User: The target is a bacterial DUF2288 domain-containing protein, and the binder is a nanobody.

Target sequence: MSEQVEQREILKAKLNHETAKASWKELQPFFARGQTIYVAPELDLIEVALAFSEDQAELIALWRDKTQVDKVSDEQAQAWFAEDKALWTVVLPPWVLVQQESMQ

Starting nanobody: EVQLVESGGGLVQPGGSLTLSCAASGFTFSDNDMAWYRQAPGKKRELVAGINFEGSTEYADSVKGRFTISRDNAKNSVYLQMNSLRAEDTAVYYCAARVASFETLTTKTYWGQGTLVTVSS

The predicted pose of the binder on its target:
Amino acid sequence: MSEQVEQREILKAKLNHETAKASWKELQPFFARGQTIYVAPELDLIEVALAFSEDQAELIALWRDKTQVDKVSDEQAQAWFAEDKALWTVVLPPWVLVQQESMQ
Amino acid sequence: EVQLVESGGGLVQPGGSLTLSCAASGFTFSDNDMAWYRQAPGKKRELVAGINFEGSTEYADSVKGRFTISRDNAKNSVYLQMNSLRAEDTAVYYCAARVASFETLTTKTYWGQGTLVTVSS
């Protein structure tokens, strides 16, 4: 097993331990500053967090083209605010990645 | 444009004190992490002290207890108070900022031009 695979597994475990549910209302200050990042339910939140932590600009741009990752929109924020939605959250300053559970 | 301008360097005797300043512009200072690095001739640039956007600090072991990093978000400035200076602290000191691009959702580190600190008798 390569050393690179082992190091990535350690980082994944750390990110999993740092992942927590937060209510959308608690995240309002970050949303106001444009720091909240929507992550589509079909993506693996930890894999997206890894890409952000490694600053993989090309992969992030690809996800944005597919509308799978982007800043939380005003429309989405309003919907989550109305429900006080609880979201899986990973903090990678300055970013706060958020993901709702899959519908299926 | 991001600009970082260091000042306060100079010649100081061992045991002396010096305060470095870094004035920042071209980005939202209060949202970003700041740091001081130094590089002595023939050596790699090394972290001296860092301060995140929330105010939490970290220090290289070689400077703990002698150096203090601080920030003033109202003045867009970060400072390094250096006390009990030693000859081995002689280096060019660089201000650094890790700045987010909200257009591309990426980050980039910017560096100042540096200010020379010489500790000599």
């Amino acid at each position: 097993m390569s050393e690179q695979v082992e190091q990535r597994e350690i980082l994944k475990a750390k990110l999993n331990h740092e992942t927590a549910k937060a209510s959308w209302k608690e995240l309002q200050p970050f949303f106001a500053r444009g720091q909240t990042i929507y992550v589509a339910p079909e993506l693996d939140l930890i894999e997206v967090a890894l890409a952000f932590s490694e600053d993989q600009a090309e992969l992030i741009a690809l996800w944005r083209d597919k509308t799978q990752v982007d800043k939380v929109s005003d429309e989405q924020a309003q919907a989550w605010f109305a429900e006080d939605k609880a979201l899986w959250t990973v903090v990678l300053p300055p970013w706060v990645l958020v993901q709702q559970e899959s519908m299926q | 444009e991001v600009q970082l301008v260091e000042s306060g360097g100079g010649l100081v005797q061992p045991g002396g004190s010096l305060t470095l300043s870094c004035a920042a512009s071209g980005f939202t200072f209060s949202d970003n992490d700041m740091a001081w690095y130094r590089q002595a001739p023939g050596k790699k640039r090394e972290l001296v002290a860092g301060i995140n956007f929330e105010g939490s600090t970290e220090y290289a072991d070689s400077v703990k207890g002698r150096f203090t990093i601080s920030r003033d978000n109202a003045k867009n400035s970060v400072y390094l108070q250096m006390n009990s200076l030693r000859a081995e602290d002689t280096a060019v000191y660089y201000c650094a900022a890790r700045v987010a691009s909200f257009e591309t959702l990426t980050t980039k580190t910017y560096w100042g031009q540096g200010t020379l600190v010489t500790v000599s008798s």

What is the site like?

Model: It combines nonpolar target residues, including Ile37, Phe52, Pro94 and Trp95, with charged ones: Arg33, Asp55, Arg64 and Lys71. The nanobody meets it mainly through its third binding loop, CDR3, with support from CDR1 and CDR2. Numbering is sequential along each chain. All structures and binding effects here are computed, not measured.

User: The first step changes the binder's alanine 100 to leucine, glutamate 103 to glutamine and threonine 107 to serine. Is binding expected to be worse?

Model: Yes, worse. In the reference, meaning the best design so far, Ala100 rests against target Pro94 and Trp95, while positions 103 and 107 make backbone hydrogen bonds to target Arg64 and Asp55. Leucine may be too bulky, but the variant has no reliable placement to inspect.

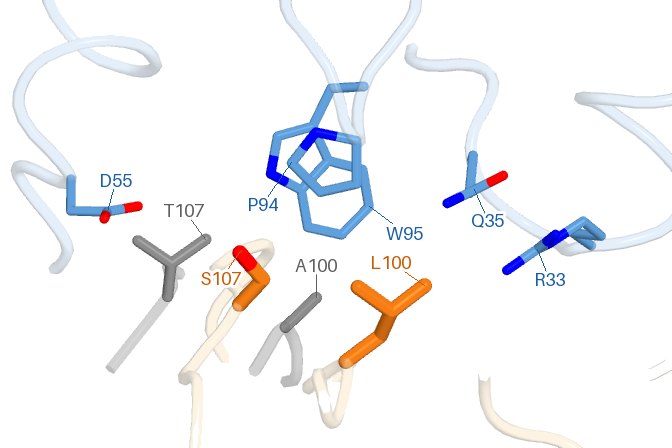
Alanine 100 to leucine and threonine 107 to serine, with old side chains gray, new ones orange, and target residues including Asp55, Pro94 and Trp95 blue. Dashes in these pictures mark polar contacts in a single prediction; the discussion ignores those that don't recur across predictions.

User: How would you classify the effect of alanine 100 to tryptophan, phenylalanine 102 to valine and threonine 107 to histidine?

Model: Predicted binding decreases, and no convincing complex emerges. Valine removes the ring lying against target Gly34, Gln35 and Trp95, while tryptophan may crowd alanine's spot. The three effects cannot be separated.

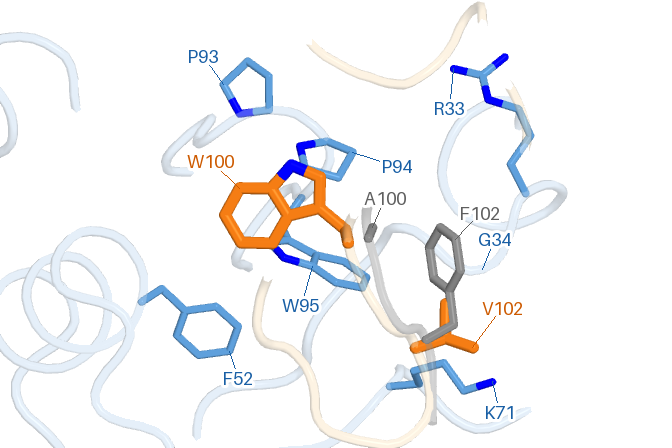
Phenylalanine 102 to valine and alanine 100 to tryptophan, near target Gly34, Pro94 and Trp95.

User: With aspartate 31 to serine, glutamate 54 to leucine and serine 101 to glycine, does binding match, exceed or fall short of the reference?

Model: It is predicted to fall short, with uncertain docking. Asp31 in CDR1 gives up its salt bridge to target Arg33. The other two residues have little contact to lose, though glycine could loosen CDR3.

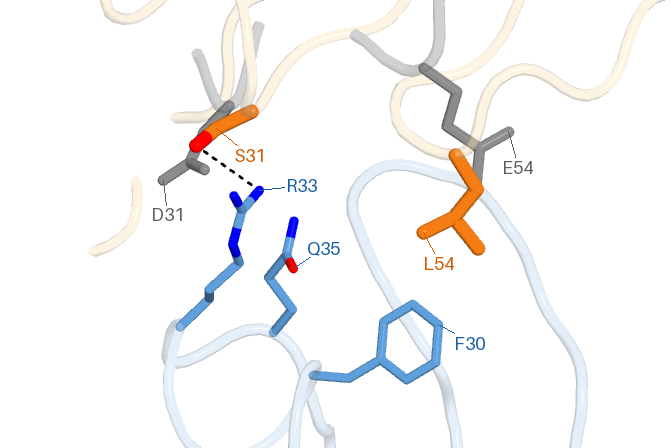
Aspartate 31 to serine and glutamate 54 to leucine, near target Phe30 and Arg33.

User: Does aspartate 31 to glutamate alone help or hurt?

Model: Neither, by the prediction. The longer side chain keeps its charge but loses steady contact with the target, suggesting that the salt bridge is dispensable in this design.

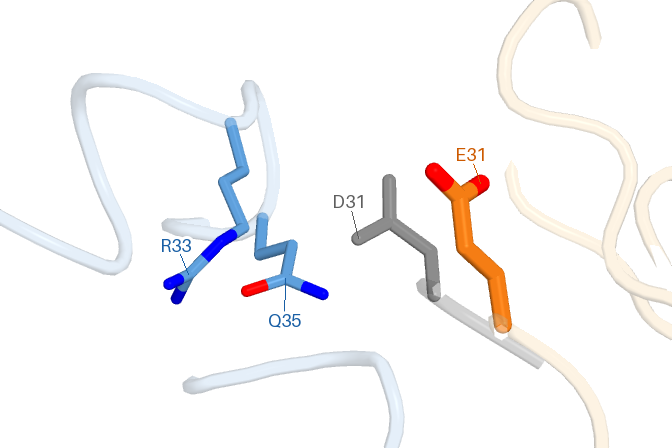
Aspartate 31 to glutamate, near target Arg33 and Gln35.

User: Is the threonine 104 to glutamine variant expected to bind worse?

Model: No, about equally. Either residue only grazes target Ile60 and Arg64. Binder Phe102 gains a backbone hydrogen bond to target Lys71 and contact with Pro94, without evident benefit, so the reference stays.

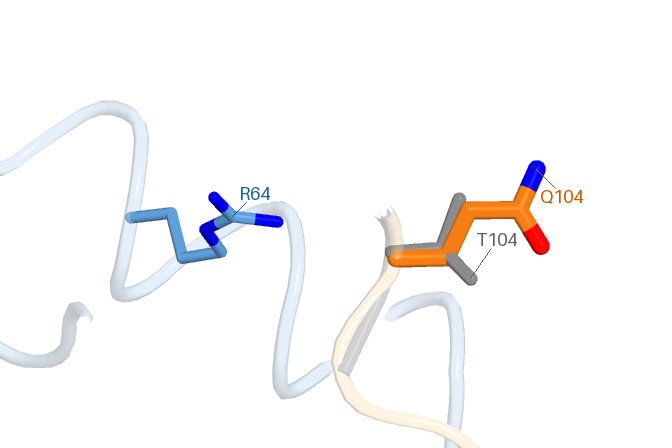
Threonine 104 to glutamine, near target Arg64.

User: Classify the effect of serine 30 to valine, serine 101 to threonine and phenylalanine 102 to isoleucine.

Model: Computed binding decreases. The serines scarcely engage the target, so losing the flat ring against target Trp95 is a plausible cause, but the new geometry is too uncertain to tell.

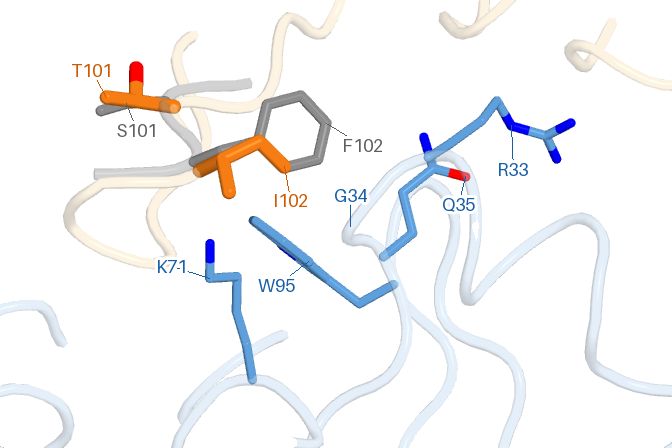
Phenylalanine 102 to isoleucine and serine 101 to threonine, near target Gln35 and Trp95.

User: How does arginine 98 to tyrosine, with phenylalanine 102 to proline and leucine 105 to phenylalanine, compare with the reference?

Model: It falls short in the prediction, with no dependable binding arrangement. In the reference, Arg98 hydrogen-bonds to the backbone of target Pro93, and Leu105 nestles among target Ile37, Phe52, Trp95 and their neighbours. Phenylalanine may overfill that pocket, and proline may distort the loop.

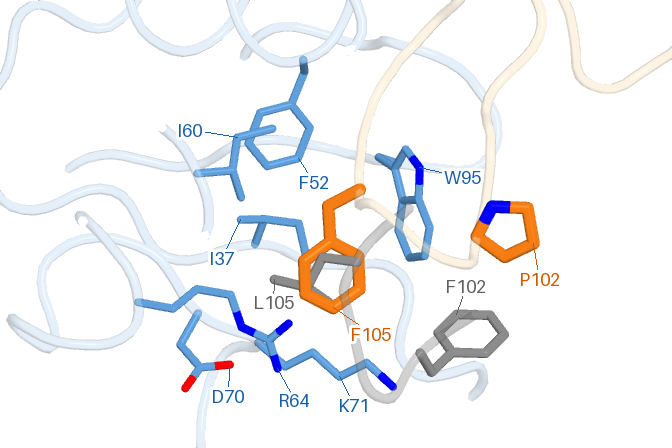
Leucine 105 to phenylalanine and phenylalanine 102 to proline, near target Ile37, Phe52 and Trp95.

User: Do serine 30 to tryptophan, leucine 105 to glutamate and threonine 106 to isoleucine help or hurt?

Model: They hurt predicted binding. Glutamate would bring a charge into leucine's largely nonpolar pocket, near target Asp70, and isoleucine would add bulk against target Ala57. Both are inferences, since the variant's position is unresolved.

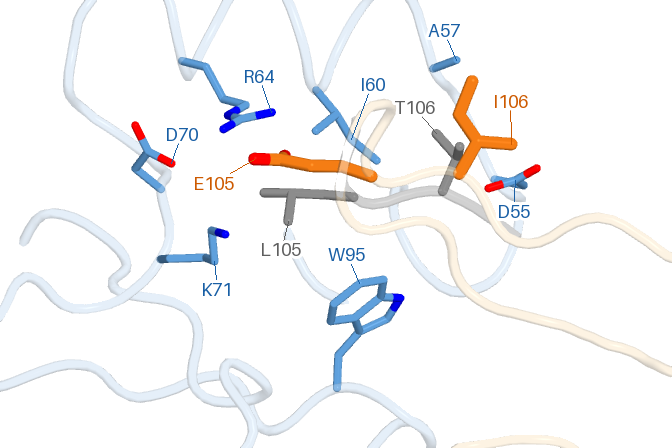
Leucine 105 to glutamate and threonine 106 to isoleucine, overlaid on the reference pose near target Ala57, Asp70 and Trp95.

User: Will serine 30 to threonine, threonine 106 to glutamate and threonine 107 to serine make binding worse?

Model: Yes, the prediction is worse, and it yields no trustworthy contacts. Thr106 normally lies against target Ala57, so a glutamate there might be repelled by nearby target Asp55.

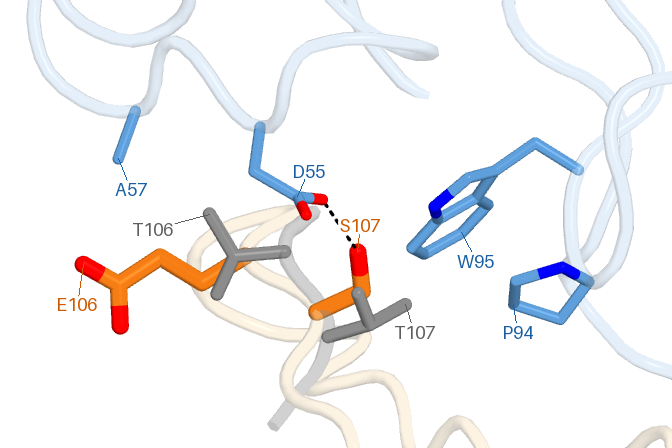
Threonine 106 to glutamate and threonine 107 to serine, near target Asp55 and Ala57.

User: Classify a step combining alanine 100 to proline, phenylalanine 102 to proline and leucine 105 to phenylalanine.

Model: Modelled binding decreases, without a clear docking position. All three original residues touch target Trp95, and two prolines may stop the loop from fitting around it.

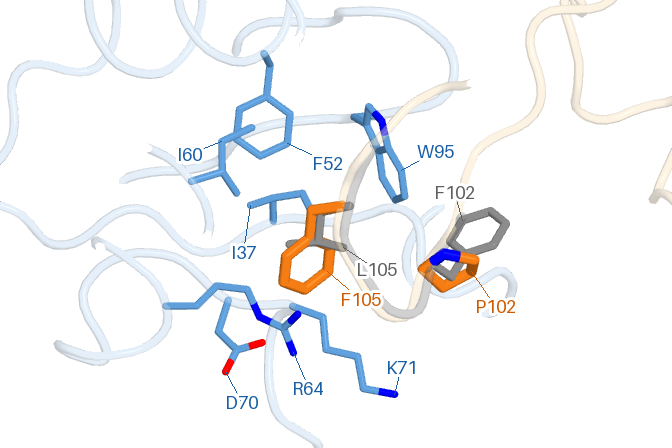
Leucine 105 to phenylalanine and phenylalanine 102 to proline, near target Phe52, Lys71 and Trp95.

User: Do phenylalanine 102 to histidine, threonine 104 to serine and threonine 107 to serine match, exceed or fall short of the reference?

Model: They far exceed its predicted binding, and all three enter the new reference. His102 keeps a ring against target Gly34 and Trp95 while adding a hydrogen bond to Lys71, which phenylalanine's side chain cannot make. Ser107 keeps the backbone bond to target Asp55, adds one through its hydroxyl and meets target Pro94. Ser104 remains peripheral.

Elsewhere, binder Asp31 settles against target Arg33, and binder Phe53 against target Pro29 and Phe30. The new polar pairings plausibly contribute, but no single substitution can take the credit.

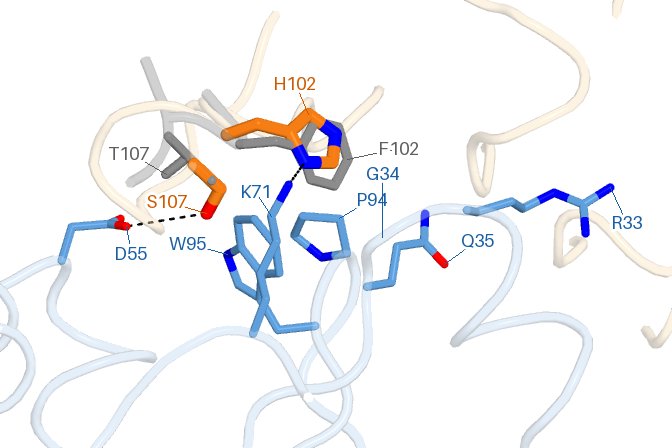
Phenylalanine 102 to histidine and threonine 107 to serine, near target Asp55, Lys71 and Trp95.

User: Do valine 99 to leucine, threonine 106 to methionine and serine 107 to tyrosine help or hurt?

Model: They hurt predicted binding badly. Met106 reaches target Ile60 but loses the backbone bond that Thr106 now makes to target Trp95. Tyr107 abandons target Asp55 for Phe52, Trp95 and the backbone of Leu92 and Pro93. Position 99 still lacks steady contact, while binder Asp31, Phe53 and Arg98 lose some packing. The new contacts apparently cannot replace the old.

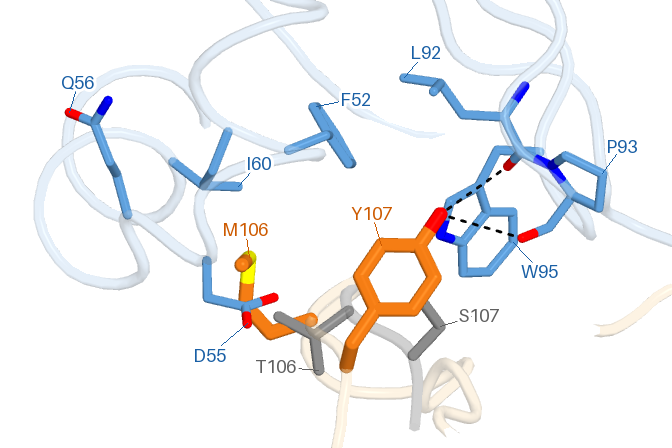
Serine 107 to tyrosine and threonine 106 to methionine, near target Phe52, Asp55 and Trp95.

User: Is a variant with glutamate 54 to phenylalanine, histidine 102 to tyrosine and leucine 105 to valine expected to bind worse?

Model: Yes, far worse, and it cannot be placed reliably. Valine may underfill leucine's pocket, tyrosine may miss histidine's bond to target Lys71, and phenylalanine replaces a glutamate now resting on target Pro29.

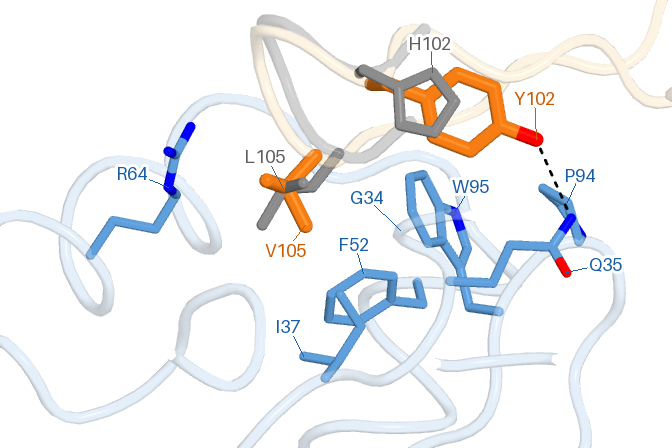
Leucine 105 to valine and histidine 102 to tyrosine, near target Ile37, Phe52 and Trp95.

User: Classify the effect of serine 101 to methionine.

Model: Predicted binding increases, and Met101 joins the reference. Both residues merely brush target Trp95, so the contacts do not explain the gain.

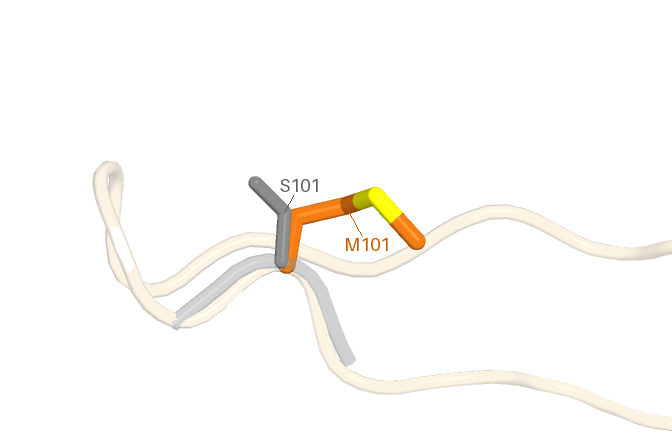
Serine 101 to methionine, with no target residue close enough to draw.

User: Does returning serine 107 to threonine retain the reference's binding, exceed it or fall short?

Model: It is computed to fall short. Threonine keeps the contacts with target Asp55 and Pro94, and binder Arg98 gains a bond to the backbone of target Pro93. However, binder Thr106 loses its backbone bond to target Trp95, and binder Phe53 leaves target Pro29. The extra methyl group may subtly alter how the loops sit.

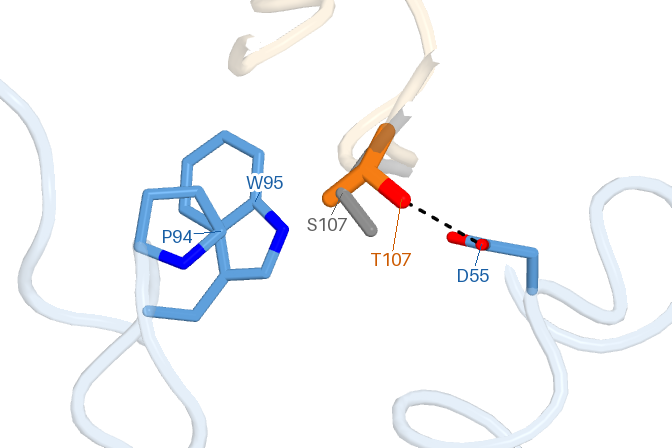
Serine 107 to threonine, near target Asp55, Pro94 and Trp95.

User: Do histidine 102 to glycine, glutamate 103 to serine and serine 107 to threonine help or hurt?

Model: They hurt greatly in the prediction. Glycine gives up the ring's packing and its bond to target Lys71. Ser103 still bonds to target Arg64, since that contact uses the backbone. Binder Arg98 loses its current salt bridge to target Asp55, and Thr106 again loses its bond to target Trp95.

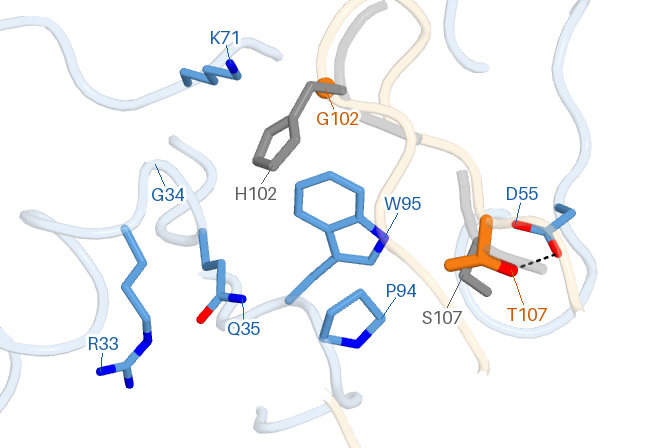
Serine 107 to threonine and histidine 102 to glycine, near target Asp55, Lys71 and Trp95.

User: Is the serine 107 to aspartate variant expected to bind worse?

Model: Yes, far worse. The backbone bond survives, but a negative charge replaces the hydroxyl beside target Asp55, and binder Arg98 trades its salt bridge there for a bond to the backbone of target Pro93. Charge repulsion is the likely cause.

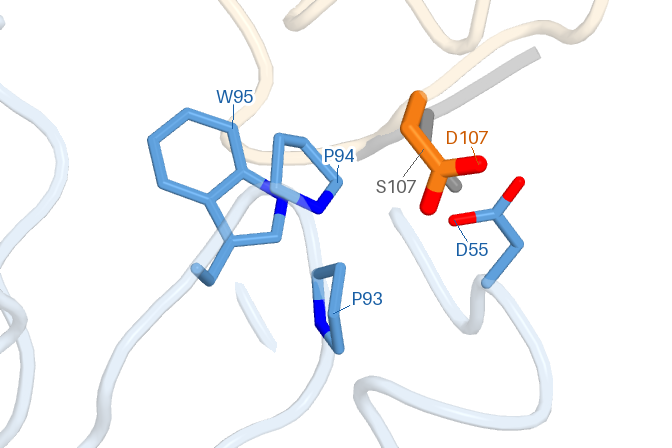
Serine 107 to aspartate, near target Asp55 and Pro94.

User: Classify glutamate 54 to leucine together with histidine 102 to tyrosine and serine 107 to arginine.

Model: Modelled binding decreases sharply, and the nanobody shifts. Tyr102 engages target Gln35 and Pro94 instead of Lys71 and Trp95. Arg107 lies against target Asp55 without forming a salt bridge, so opposite charge alone seems insufficient. In CDR2, Leu54 only skims the target, and Phe53 moves from target Pro29 and Phe30 to Pro93.

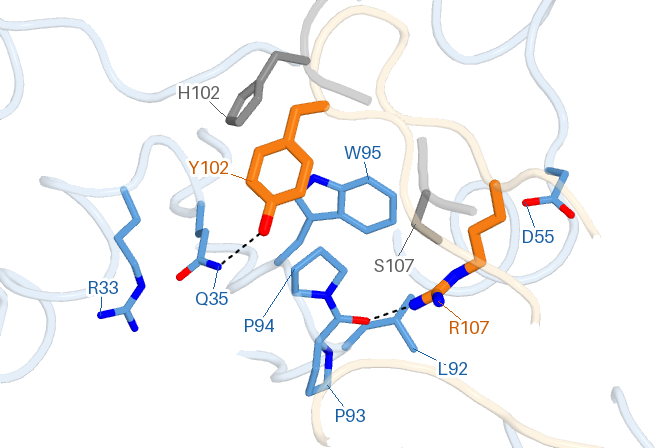
Histidine 102 to tyrosine and serine 107 to arginine, near target Gln35, Asp55 and Pro94.

User: How do aspartate 31 to glycine, phenylalanine 53 to leucine and arginine 98 to serine compare with the reference?

Model: They fall far short of its predicted binding. Gly31 and Ser98 lose the salt bridges to target Arg33 and Asp55, respectively, while Leu53 keeps target Phe30 and Arg33 but misses Pro29. All three loops lose contact together, so their shares are unknown.

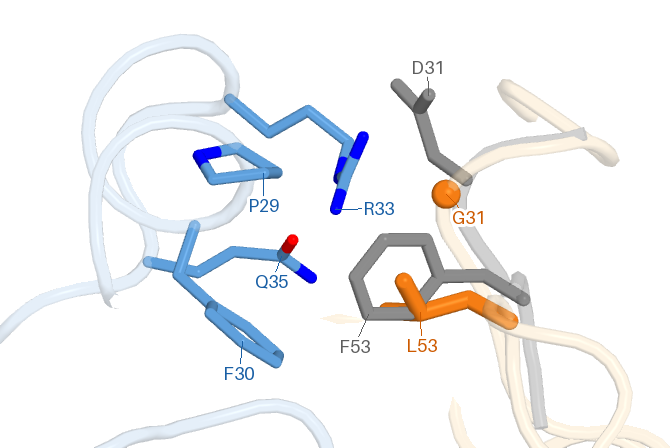
Phenylalanine 53 to leucine and aspartate 31 to glycine, near target Pro29, Phe30 and Arg33.

User: Which design is best overall?

Model: The one carrying serine 101 to methionine, phenylalanine 102 to histidine, threonine 104 to serine and threonine 107 to serine. It is predicted to bind far better than the start, with moderate confidence in its interface.

Its sequence: EVQLVESGGGLVQPGGSLTLSCAASGFTFSDNDMAWYRQAPGKKRELVAGINFEGSTEYADSVKGRFTISRDNAKNSVYLQMNSLRAEDTAVYYCAARVAMHESLTSKTYWGQGTLVTVSS

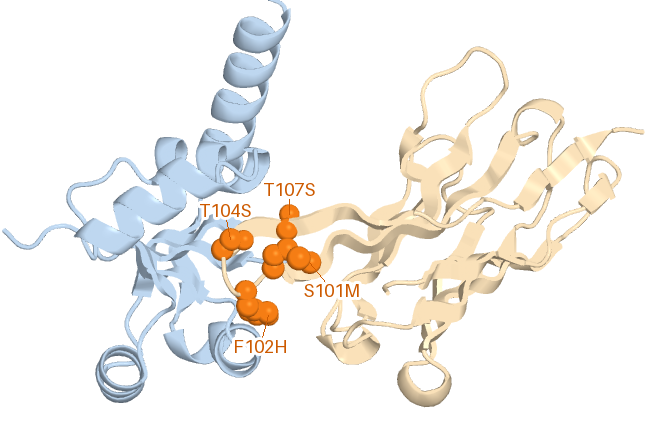
The whole final complex, with the target pale blue, the binder pale orange and the substituted side chains as orange spheres.

User: What does this target want from a binder?

Model: The predictions favor a CDR3 fitted closely around target Trp95. That means a small Ala100, a polar ring at His102 bonding to target Lys71, and a medium-sized nonpolar Leu105 against target Ile37 and Phe52. Backbone bonds link binder Glu103 and Thr106 to target Arg64 and Trp95, while binder Ser107 and Arg98 offer target Asp55 a hydroxyl and a positive charge. From the other loops, aromatic Phe53 covers target Pro29 and Phe30, and Asp31 pairs with target Arg33.

Single substitutions support serine over threonine or aspartate at 107, and methionine over serine at 101; the other preferences are inferred from contacts and combined changes. The predictions discourage negative charge beside target Asp55, bulky residues at 100 or 107, removing the ring at 102, and resizing or charging Leu105.